Changing a minibinder against a DUF1307 domain-containing protein

The target was a DUF1307 domain-containing protein, with this sequence: MKKFLLVSVCLLALTACSQGQQGKGTTNASSKQEATQTKKEQVQNKTFVSDLGDHHQNKIQIGYKKDEIVSFTFLSFEPISSDLQDMDLSELKEIYQEELEHSDIYKSLNGKPGLSFRIQISKDKQSYAKVLQADFSKIKKDEFASIYGDQGEEERAEFKKYLNGKPQDLFTYFKDQGLKEEK

The starting design was a 66-residue minibinder: MRAARRRERARRRLRRYARLARAMPPFDRRFWILFNSAAIRRLLRRAPDLTPEEVRRILRELFPRA

Predicted structure:
Amino acid sequence: MKKFLLVSVCLLALTACSQGQQGKGTTNASSKQEATQTKKEQVQNKTFVSDLGDHHQNKIQIGYKKDEIVSFTFLSFEPISSDLQDMDLSELKEIYQEELEHSDIYKSLNGKPGLSFRIQISKDKQSYAKVLQADFSKIKKDEFASIYGDQGEEERAEFKKYLNGKPQDLFTYFKDQGLKEEK
Amino acid sequence: MRAARRRERARRRLRRYARLARAMPPFDRRFWILFNSAAIRRLLRRAPDLTPEEVRRILRELFPRA
């Protein structure tokens, strides 16, 4: 009884944030060369996959610099219903986006600065993903880690530690959990 | 009747969700549950003839730490 309620309370705790300002890039183009150098040198990406069979799959994408994690993306892939597979991509996105917008997590978290939700359709149109992305230039790592789960205080503390630590330690932690690195 | 068929489908879907949750790495399960909690609640409502023991078993598989 309380366990199910506590999962809901975790979701409710996340409703405290309303739609924030998504960063509009204010123009700072003092030099193309500086912007180009900064962009090229700093952010790498790594993806971890959990293949669950029957077109079910999870992916975690980590954006990172040498010593710092800068973004976290969770993707939950599921099969597209066979009665929808004849639709074009824009129609499929609209249908699944509407479903996402009716979810409790979207209603409680959408609009929070640094968090975004989207639908991603696979190229072969056999699966779609519900996607949550965190940008740590806009949401604090500790705040994002608290979304992970209320009843999992030890696990939340672990995730918080790894988000604030060296990227390689987080990668090892995911591999120890059974996720496989995608090349 | 027709209500019985709806309840049977809901039970099958709940069991599938429980199997998926058990098969995935523990880390994934928390985020996956966050995306699917509303759907799981709807399915629980559609299958009201589940015994308390069946509900507890499904919930343990979906939320193994709770």
């Amino acid at each position: 009884m309380k366990k199910f309620l506590l999962v809901s309370v975790c979701l409710l705790a996340l409703t405290a944030c309303s739609q924030g300002q998504q960063g509009k890039g204010t123009t700072n183009a003092s030099s193309k060369q500086e912007a180009t150098q900064t962009k090229k040198e700093q952010v790498q990406n790594k993806t971890f996959v959990s293949d669950l069979g029957d077109h079910h799959q999870n992916k975690i994408q980590i954006g990172y610099k040498k010593d710092e994690i800068v973004s976290f993306t969770f993707l939950s892939f599921e099969p597209i219903s066979s009665d929808l597979q004849d639709m074009d991509l824009s129609e499929l996105k609209e249908i699944y986006q509407e479903e996402l917008e009716h979810s409790d997590i979207y209603k409680s978290l959408n609009g929070k600065p640094g968090l975004s939700f989207r639908i991603q359709i696979s190229k072969d149109k056999q699966s779609y993903a519900k996607v949550l992305q965190a940008d740590f230039s806009k949401i604090k790592k500790d705040e994002f880690a608290s979304i992970y789960g209320d009843q999992g205080e030890e696990e939340r503390a672990e995730f918080k530690k790894y988000l604030n630590g060296k990227p390689q330690d987080l990668f090892t932690y995911f591999k120890d959990q059974g996720l496989k690195e995608e090349k | 009747m027709r209500a019985a068929r709806r309840r049977e489908r809901a039970r099958r879907r709940l069991r599938r969700y429980a199997r998926l949750a058990r098969a995935m790495p523990p880390f994934d399960r928390r985020f996956w549950i966050l995306f699917n909690s509303a759907a799981i609640r709807r399915l629980l409502r559609r299958a009201p003839d589940l015994t308390p023991e069946e509900v507890r078993r499904i919930l343990r598989e979906l939320f193994p730490r709770a």

Every structure described here, and every gain, loss or tie in binding, was a computational estimate rather than a measurement.

In the first trial, the binder was altered by Pro25Lys + Arg30Lys. Its predicted grip on the target was thereby loosened. The binder's Pro25, in the loop before its second helix, had rested against the target's Ser50, Gln177 and Leu179, whereas lysine reached Gly178 and Leu179. Lys30 kept arginine's contact with target Tyr148 and added a salt bridge to Glu155, which apparently was not enough. The starting design remained the incumbent, the best so far.

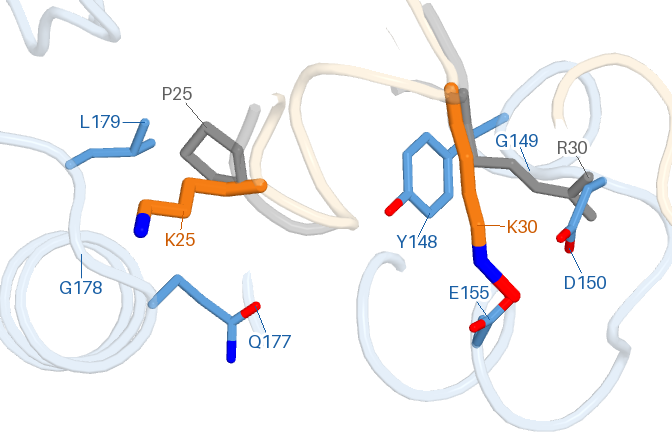
Arg30Lys and Pro25Lys near target Tyr148, Glu155 and Leu179, with old side chains gray, new ones orange and target residues blue. In every panel, a dashed line is a polar contact in that particular model; the text follows the consensus of the predictions, so the two can differ.

According to the calculations, Pro25Met + Arg30His + Leu34Phe + Asn36Glu appeared to compromise binding severely. The binder could no longer be placed reliably, so there were no new contacts to read. These changes disturbed the loop proline along with the second-helix residues touching target Tyr148 and Ile105, and none could be blamed alone.

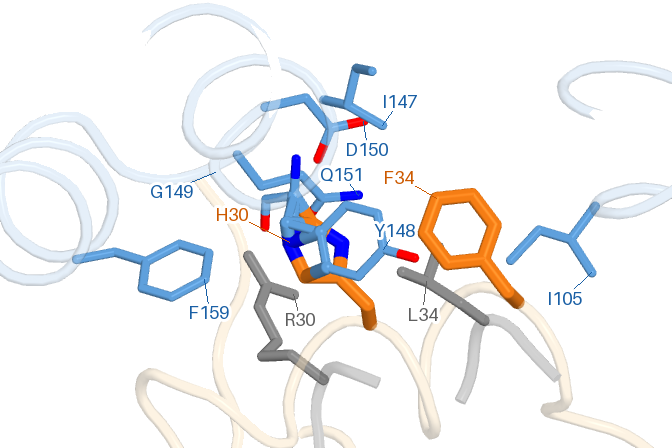
Arg30His and Leu34Phe, with target Ile105, Tyr148 and Gln151.

Leu34Ile + Arg41Val was worth a look, because it impaired predicted binding. Isoleucine still lay against target Ile105, but valine could not replace the salt bridge from the binder's Arg41 to target Asp104. The binder's Phe35 also lost touch with target Val131. The missing charge pair was a plausible cause, as was placing two beta-branched residues in a helix, where they tend to sit poorly.

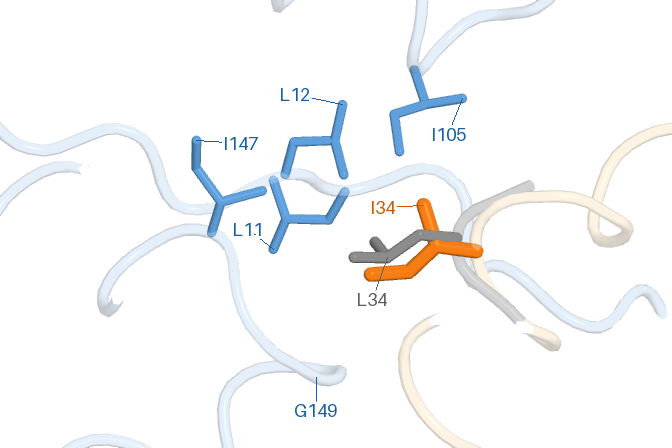
Leu34Ile, with target Ile105, Ile147 and Gly149.

Next the binder received Leu20Phe + Pro26Met + Phe31Ala + Leu34Ala. Its modelled hold weakened drastically, and no trustworthy complex emerged. The binder's Phe31 had nestled among the target's Phe72, Phe74, Leu132, Phe144, Tyr148 and Phe159. Alanine would leave that oily pocket largely empty, making it my main suspect, although the other changes also altered residues at or near the interface.

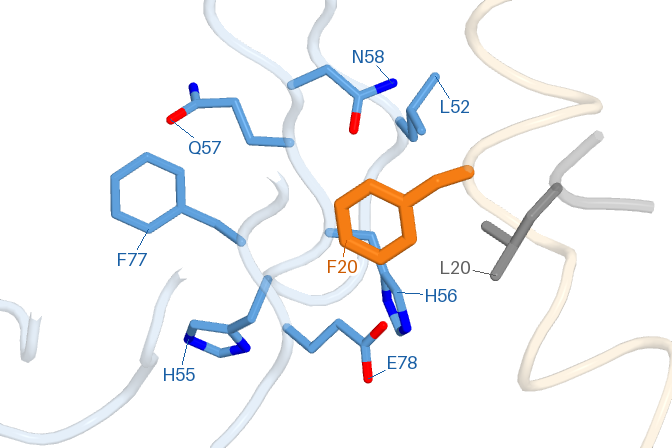
Leu20Phe, with the variant laid onto the earlier design's pose, near target Leu52, His56 and Asn58.

In the predictions, Trp32Phe + Phe63Arg appeared to be neutral. The binder's Trp32 had only grazed the target's strands, and phenylalanine likewise just brushed Phe74 and Ser76. In the binder's tail, Arg63 came faintly within reach of target Gln151. Neither position seemed to bear much load, and the incumbent stayed.

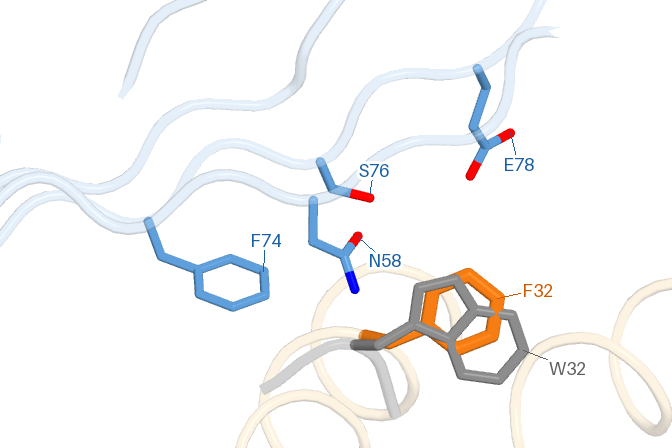
Trp32Phe, with target Asn58, Phe74, Ser76 and Glu78.

Ala23Glu + Arg30Pro deserved a look, because it improved computed binding. Glu23, in the binder's first helix, made no lasting contact, but Pro30 kept arginine's contact with target Tyr148 and added Gln151. The binder's Phe27 gained a backbone hydrogen bond to target Tyr148, Phe35 gained one to Lys130, and Phe31 reached Ile147. Proline is often tolerated near the start of a helix and may have settled this one, though it was not tested alone. This variant became the incumbent.

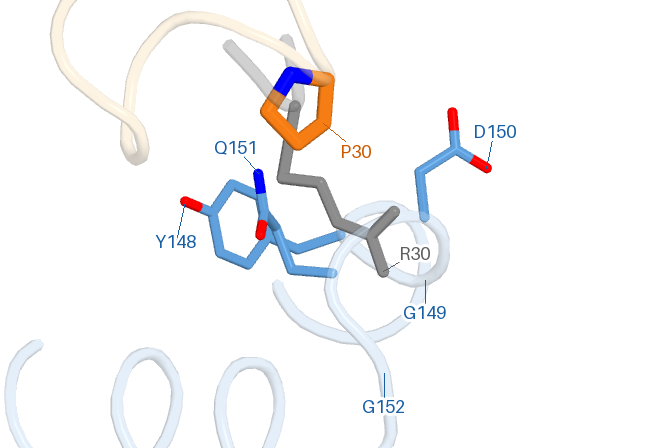
Arg30Pro, with target Tyr148, Gly149 and Gln151.

That design was then altered by Arg13Leu + Phe27Ala + Leu34Tyr + Phe35Tyr. Its predicted grip became far looser. The binder's Phe27 had lain among target Ile60, Phe72, Tyr148, Phe159, Tyr173 and Phe174, and of those alanine kept only Phe174. Leu13 gave up a salt bridge to target Glu78. Tyr34 added contact with target Asp104, while Tyr35 hydrogen-bonded to the backbone of Val131 and Leu132 but lost Phe117. Emptying the aromatic pocket probably outweighed those additions.

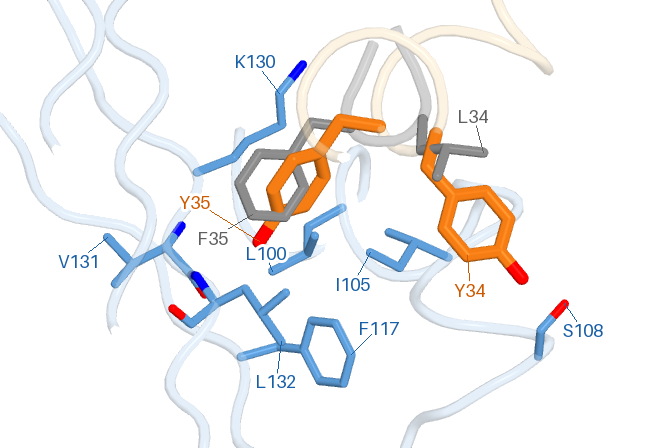
Phe35Tyr and Leu34Tyr, with target Ile105, Phe117, Val131 and Leu132.

Going by the modelling, Pro26Lys + Asp28Met appeared to compromise binding. Lys26 formed a salt bridge with target Glu155, where proline had hardly touched the target. Met28 spread onto target Ile60 and Leu179 but lacked aspartate's hydrogen bonds to Ser50 and Asn58. Next door, the binder's Phe27 slipped off target Phe72, Tyr148 and Phe159. I would infer that those hydrogen bonds had helped hold the ring in place.

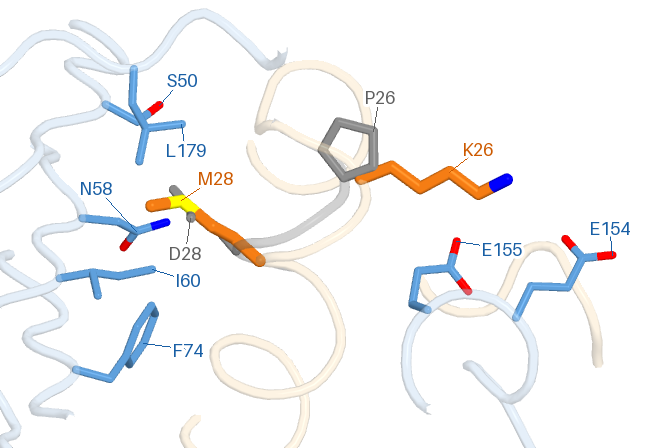
Asp28Met and Pro26Lys, with target Ser50, Asn58, Ile60 and Glu155.

Tyr17Lys + Pro26Thr + Phe35Tyr + Arg41Gln merited attention, because it greatly impaired predicted binding. The model found no dependable arrangement for the pair. In the incumbent, the binder's Tyr17 had hydrogen-bonded to target Glu78, Arg41 had paired with Asp104, and Phe35 had occupied a largely hydrophobic patch. Both variants carrying Tyr35 had now fared badly, hinting that its hydroxyl was unwelcome, but each had other liabilities.

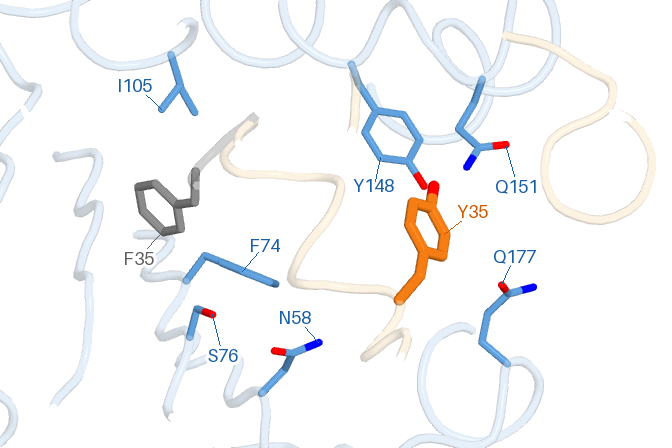
Phe35Tyr, with the variant laid onto the earlier design's pose, near target Phe74, Ser76 and Ile105.

The binder was next altered by Leu34Gly + Asn36Tyr. Its computed grip was thereby tightened. Leucine had leaned on target Ile105, whereas Gly34 made backbone-to-backbone hydrogen bonds with Asp104 and Ile105, perhaps because losing the side chain let the chains approach. The binder's Asn36 had hydrogen-bonded to target Lys130; tyrosine bonded to Ser76 instead and lay across Ser76, Glu78 and Lys130. Some hydrogen bonds from the binder's Phe35 and Ser37 were lost, but both changes were carried forward in the new incumbent.

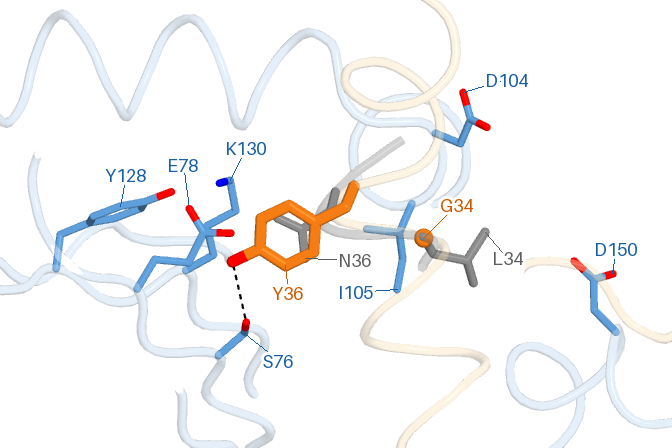
Asn36Tyr and Leu34Gly, with target Ser76, Glu78, Asp104, Ile105 and Lys130.

By the computed estimate, Phe27Pro + Asp28Glu + Pro30Ala + Tyr36Pro appeared to damage binding badly. Pro27 kept target Phe174 and Gln177 but lost Ile60, Phe72, Tyr148, Phe159 and Tyr173. Pro36 abandoned tyrosine's contacts and, sitting mid-helix, may have distorted the backbone. Glu28 preserved the hydrogen bonds to target Ser50 and Asn58, and Ala30 still touched Tyr148 and Gln151, so the new prolines were the likelier culprits.

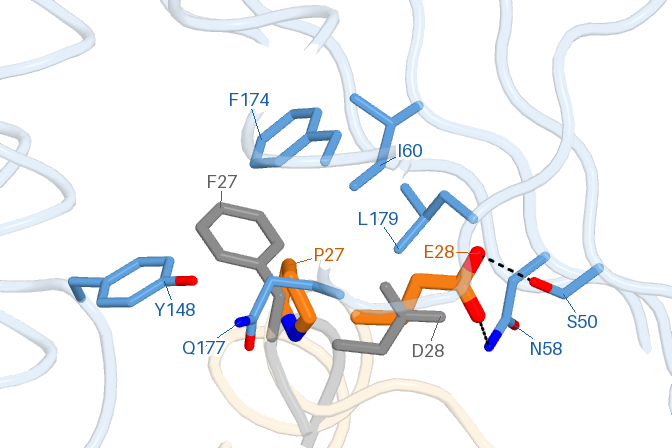
Phe27Pro and Asp28Glu, with target Ser50, Asn58, Tyr148 and Phe174.

Pro25Trp + Arg41Leu was worth a look, because it sharply reduced predicted binding. No convincing complex was found. A bulky tryptophan had replaced the binder's compact proline beside target Ser50 and Leu179, and leucine could not pair with Asp104. Every variant that replaced either residue had fallen behind, although neither was ever changed alone.

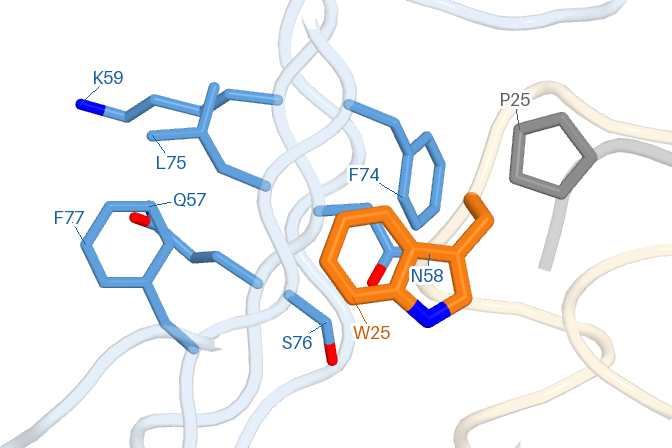
Pro25Trp, with the variant laid onto the earlier design's pose, near target Asn58, Phe74 and Ser76.

The binder was then given Arg16Glu + Asp28Glu. Its modelled grip stayed about as it was. Glu28 retained the hydrogen bonds to target Ser50 and Asn58, suggesting that either acidic side chain could serve. In the binder's first helix, Glu16 exchanged arginine's packing against target His56 for a hydrogen bond, but sat near the like-charged Asp54. Those effects may have cancelled, and the incumbent was retained.

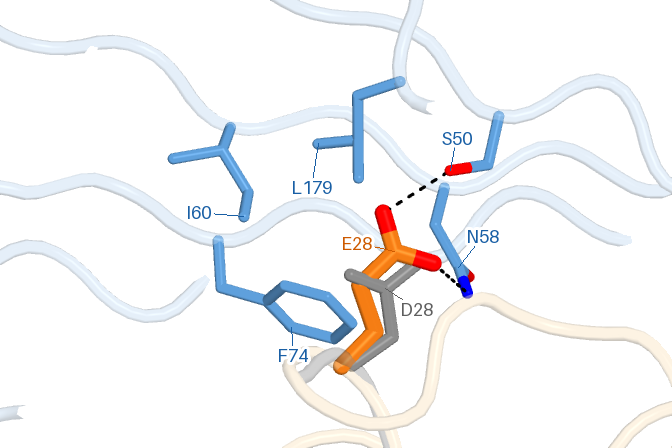
Asp28Glu, with target Ser50, Asn58 and Phe74.

In the calculations, Phe27Lys + Pro30Met appeared to compromise binding severely. The binder had no credible placement on the target. Keeping the earlier arrangement would have meant burying lysine's charge among the target's aromatic rings, which is usually costly. Pro30's contacts with target Tyr148 and Gln151 were also at stake, but the result matched the other large losses on replacing the binder's Phe27.

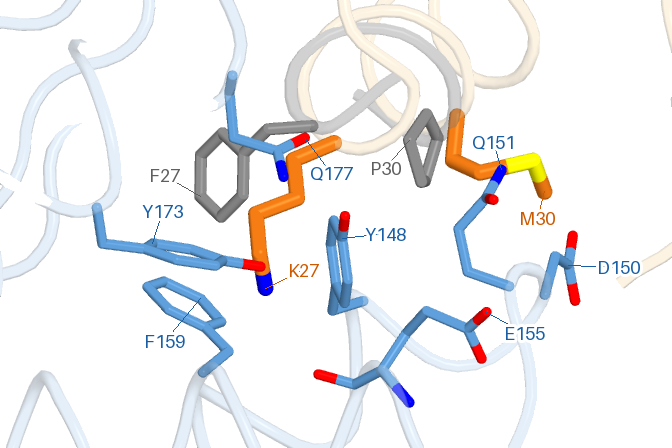
Phe27Lys and Pro30Met, with the variant laid onto the earlier design's pose, near target Tyr148, Phe159 and Tyr173.

Tyr17Trp + Phe35Pro repaid a look, because it heavily impaired computed binding. Again the complex could not be modelled with confidence. The binder's Phe35 had covered a broad patch including target Phe74, Leu100, Ile105, Phe117 and Leu132. Proline could hardly fill that space and would probably bend the helix. At binder position 17, tryptophan also removed the hydroxyl available to bond with target Glu78.

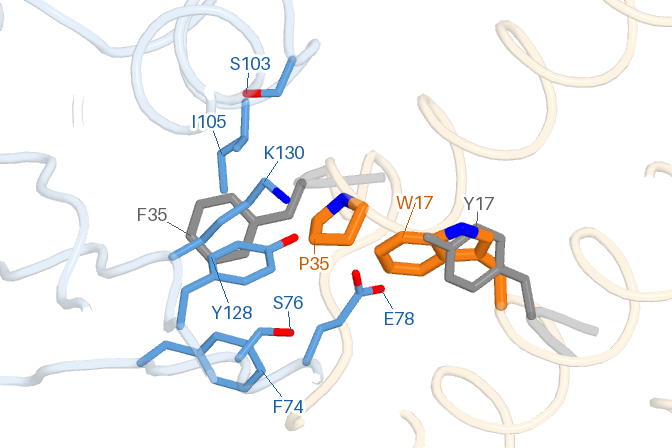
Phe35Pro and Tyr17Trp, with the variant laid onto the earlier design's pose, near target Phe74, Glu78 and Ile105.

The binder was altered by Pro26Asp + Gly34His. Its predicted grip was thereby greatly loosened. The whole binder shifted, and His34 lay against target Ile60 and Phe74, no longer bonding to the backbone of Asp104 and Ile105. The binder's first helix lost contacts with target Leu52 and His56, and Asp26 found no steady partner. Histidine may not have fitted the close approach that glycine allowed, or aspartate may have been repelled by target Glu155.

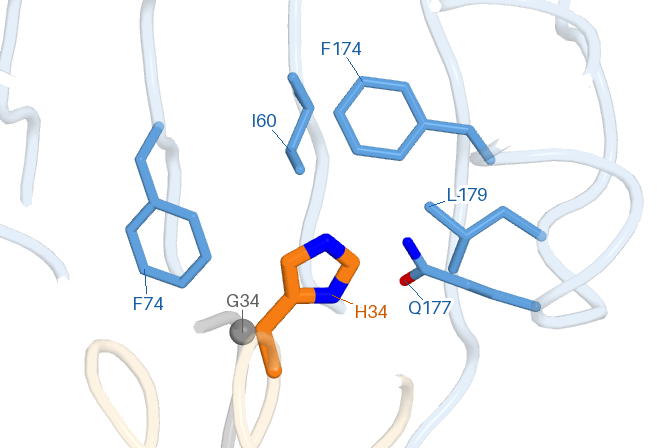
Gly34His, with the old binder laid onto the new pose, near target Ile60, Phe74 and Phe174.

As modelled, Leu20Ile + Asp28Val + Phe31Met + Tyr36Asn appeared to weaken binding. Ile20 kept leucine's contacts with target Leu52 and His56. Val28, however, lost the hydrogen bonds to Ser50 and Asn58, Met31 stayed in the target's pocket without reaching Phe144, and Asn36 only skimmed the surface that tyrosine had covered. Several modest losses probably added up.

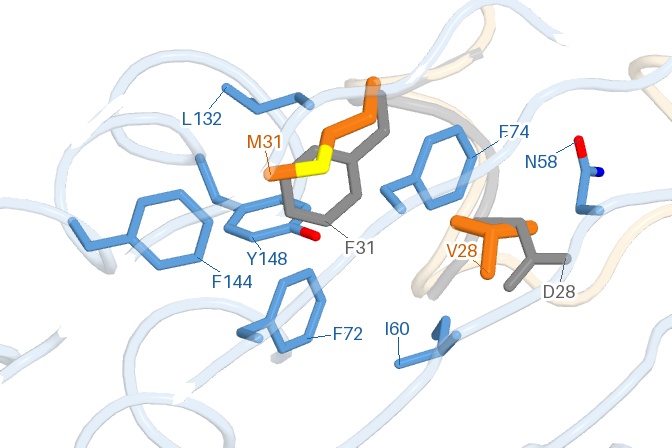
Phe31Met and Asp28Val, with target Asn58, Phe72, Phe74 and Phe144.

Pro26Lys + Glu61Ala + Phe63Arg + Ala66Pro was worth a look, because it improved predicted binding. Where proline had made only glancing contacts, Lys26 lay against target Gln151 and Glu155 and formed a salt bridge with the latter. The other changed residues had no steady target contact before or after, although the binder's Pro64 now touched target Asp150. Lysine was the most direct explanation, but it was not isolated. Its earlier setback had come alongside Asp28Met, whereas here Asp28 was intact. This variant became the incumbent.

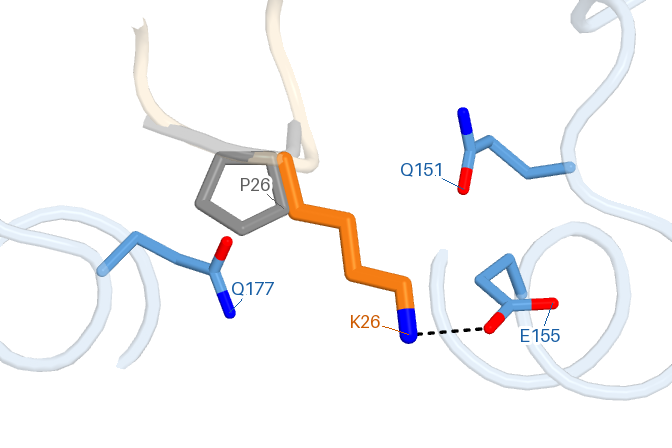
Pro26Lys, with target Gln151, Glu155 and Gln177.

That design was the best overall, and its predicted binding was far better than the starting design's, with a confidently modelled interface. It carried Ala23Glu + Pro26Lys + Arg30Pro + Leu34Gly + Asn36Tyr + Glu61Ala + Phe63Arg + Ala66Pro.

Its sequence was: MRAARRRERARRRLRRYARLAREMPKFDRPFWIGFYSAAIRRLLRRAPDLTPEEVRRILRALRPRP

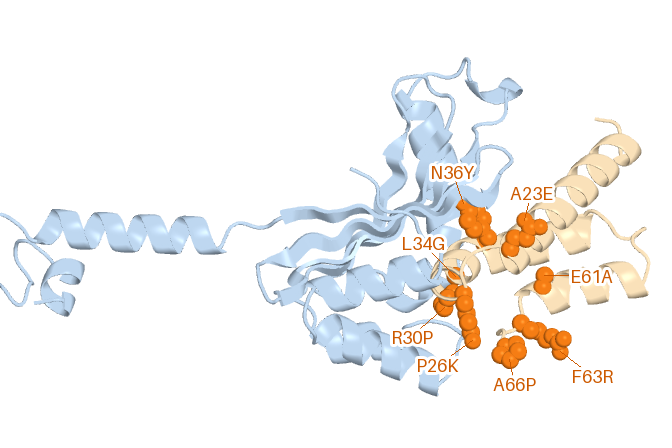
The final complex, with the target pale blue, the binder pale orange and the side chains that differ from the start as orange spheres.

So what did this target want? The predictions favored a helix presenting phenylalanines at binder positions 27, 31 and 35 to a hydrophobic surface running from the target's Tyr173 and Phe174, past Phe72, Phe74 and Tyr148, to Ile105 and Phe117. Around that core, they favored an acidic residue at binder position 28 for target Ser50 and Asn58, lysine at 26 for Glu155, and arginine at 41 for Asp104. They also favored prolines at binder positions 25 and 30, glycine at 34 against the target's backbone, and tyrosine at 36 across Ser76, Glu78 and Lys130. The binder's first helix added Leu20 against target Leu52 and His56, and Tyr17 bonded to Glu78.

The predictions disfavored shrinking or charging the three phenylalanines, putting proline in the middle of that helix, trading the acid at 28 or the arginine at 41 for a hydrophobic residue, and crowding position 34 once glycine had settled there. Because the changes always came in groups, each of these preferences remained an inference.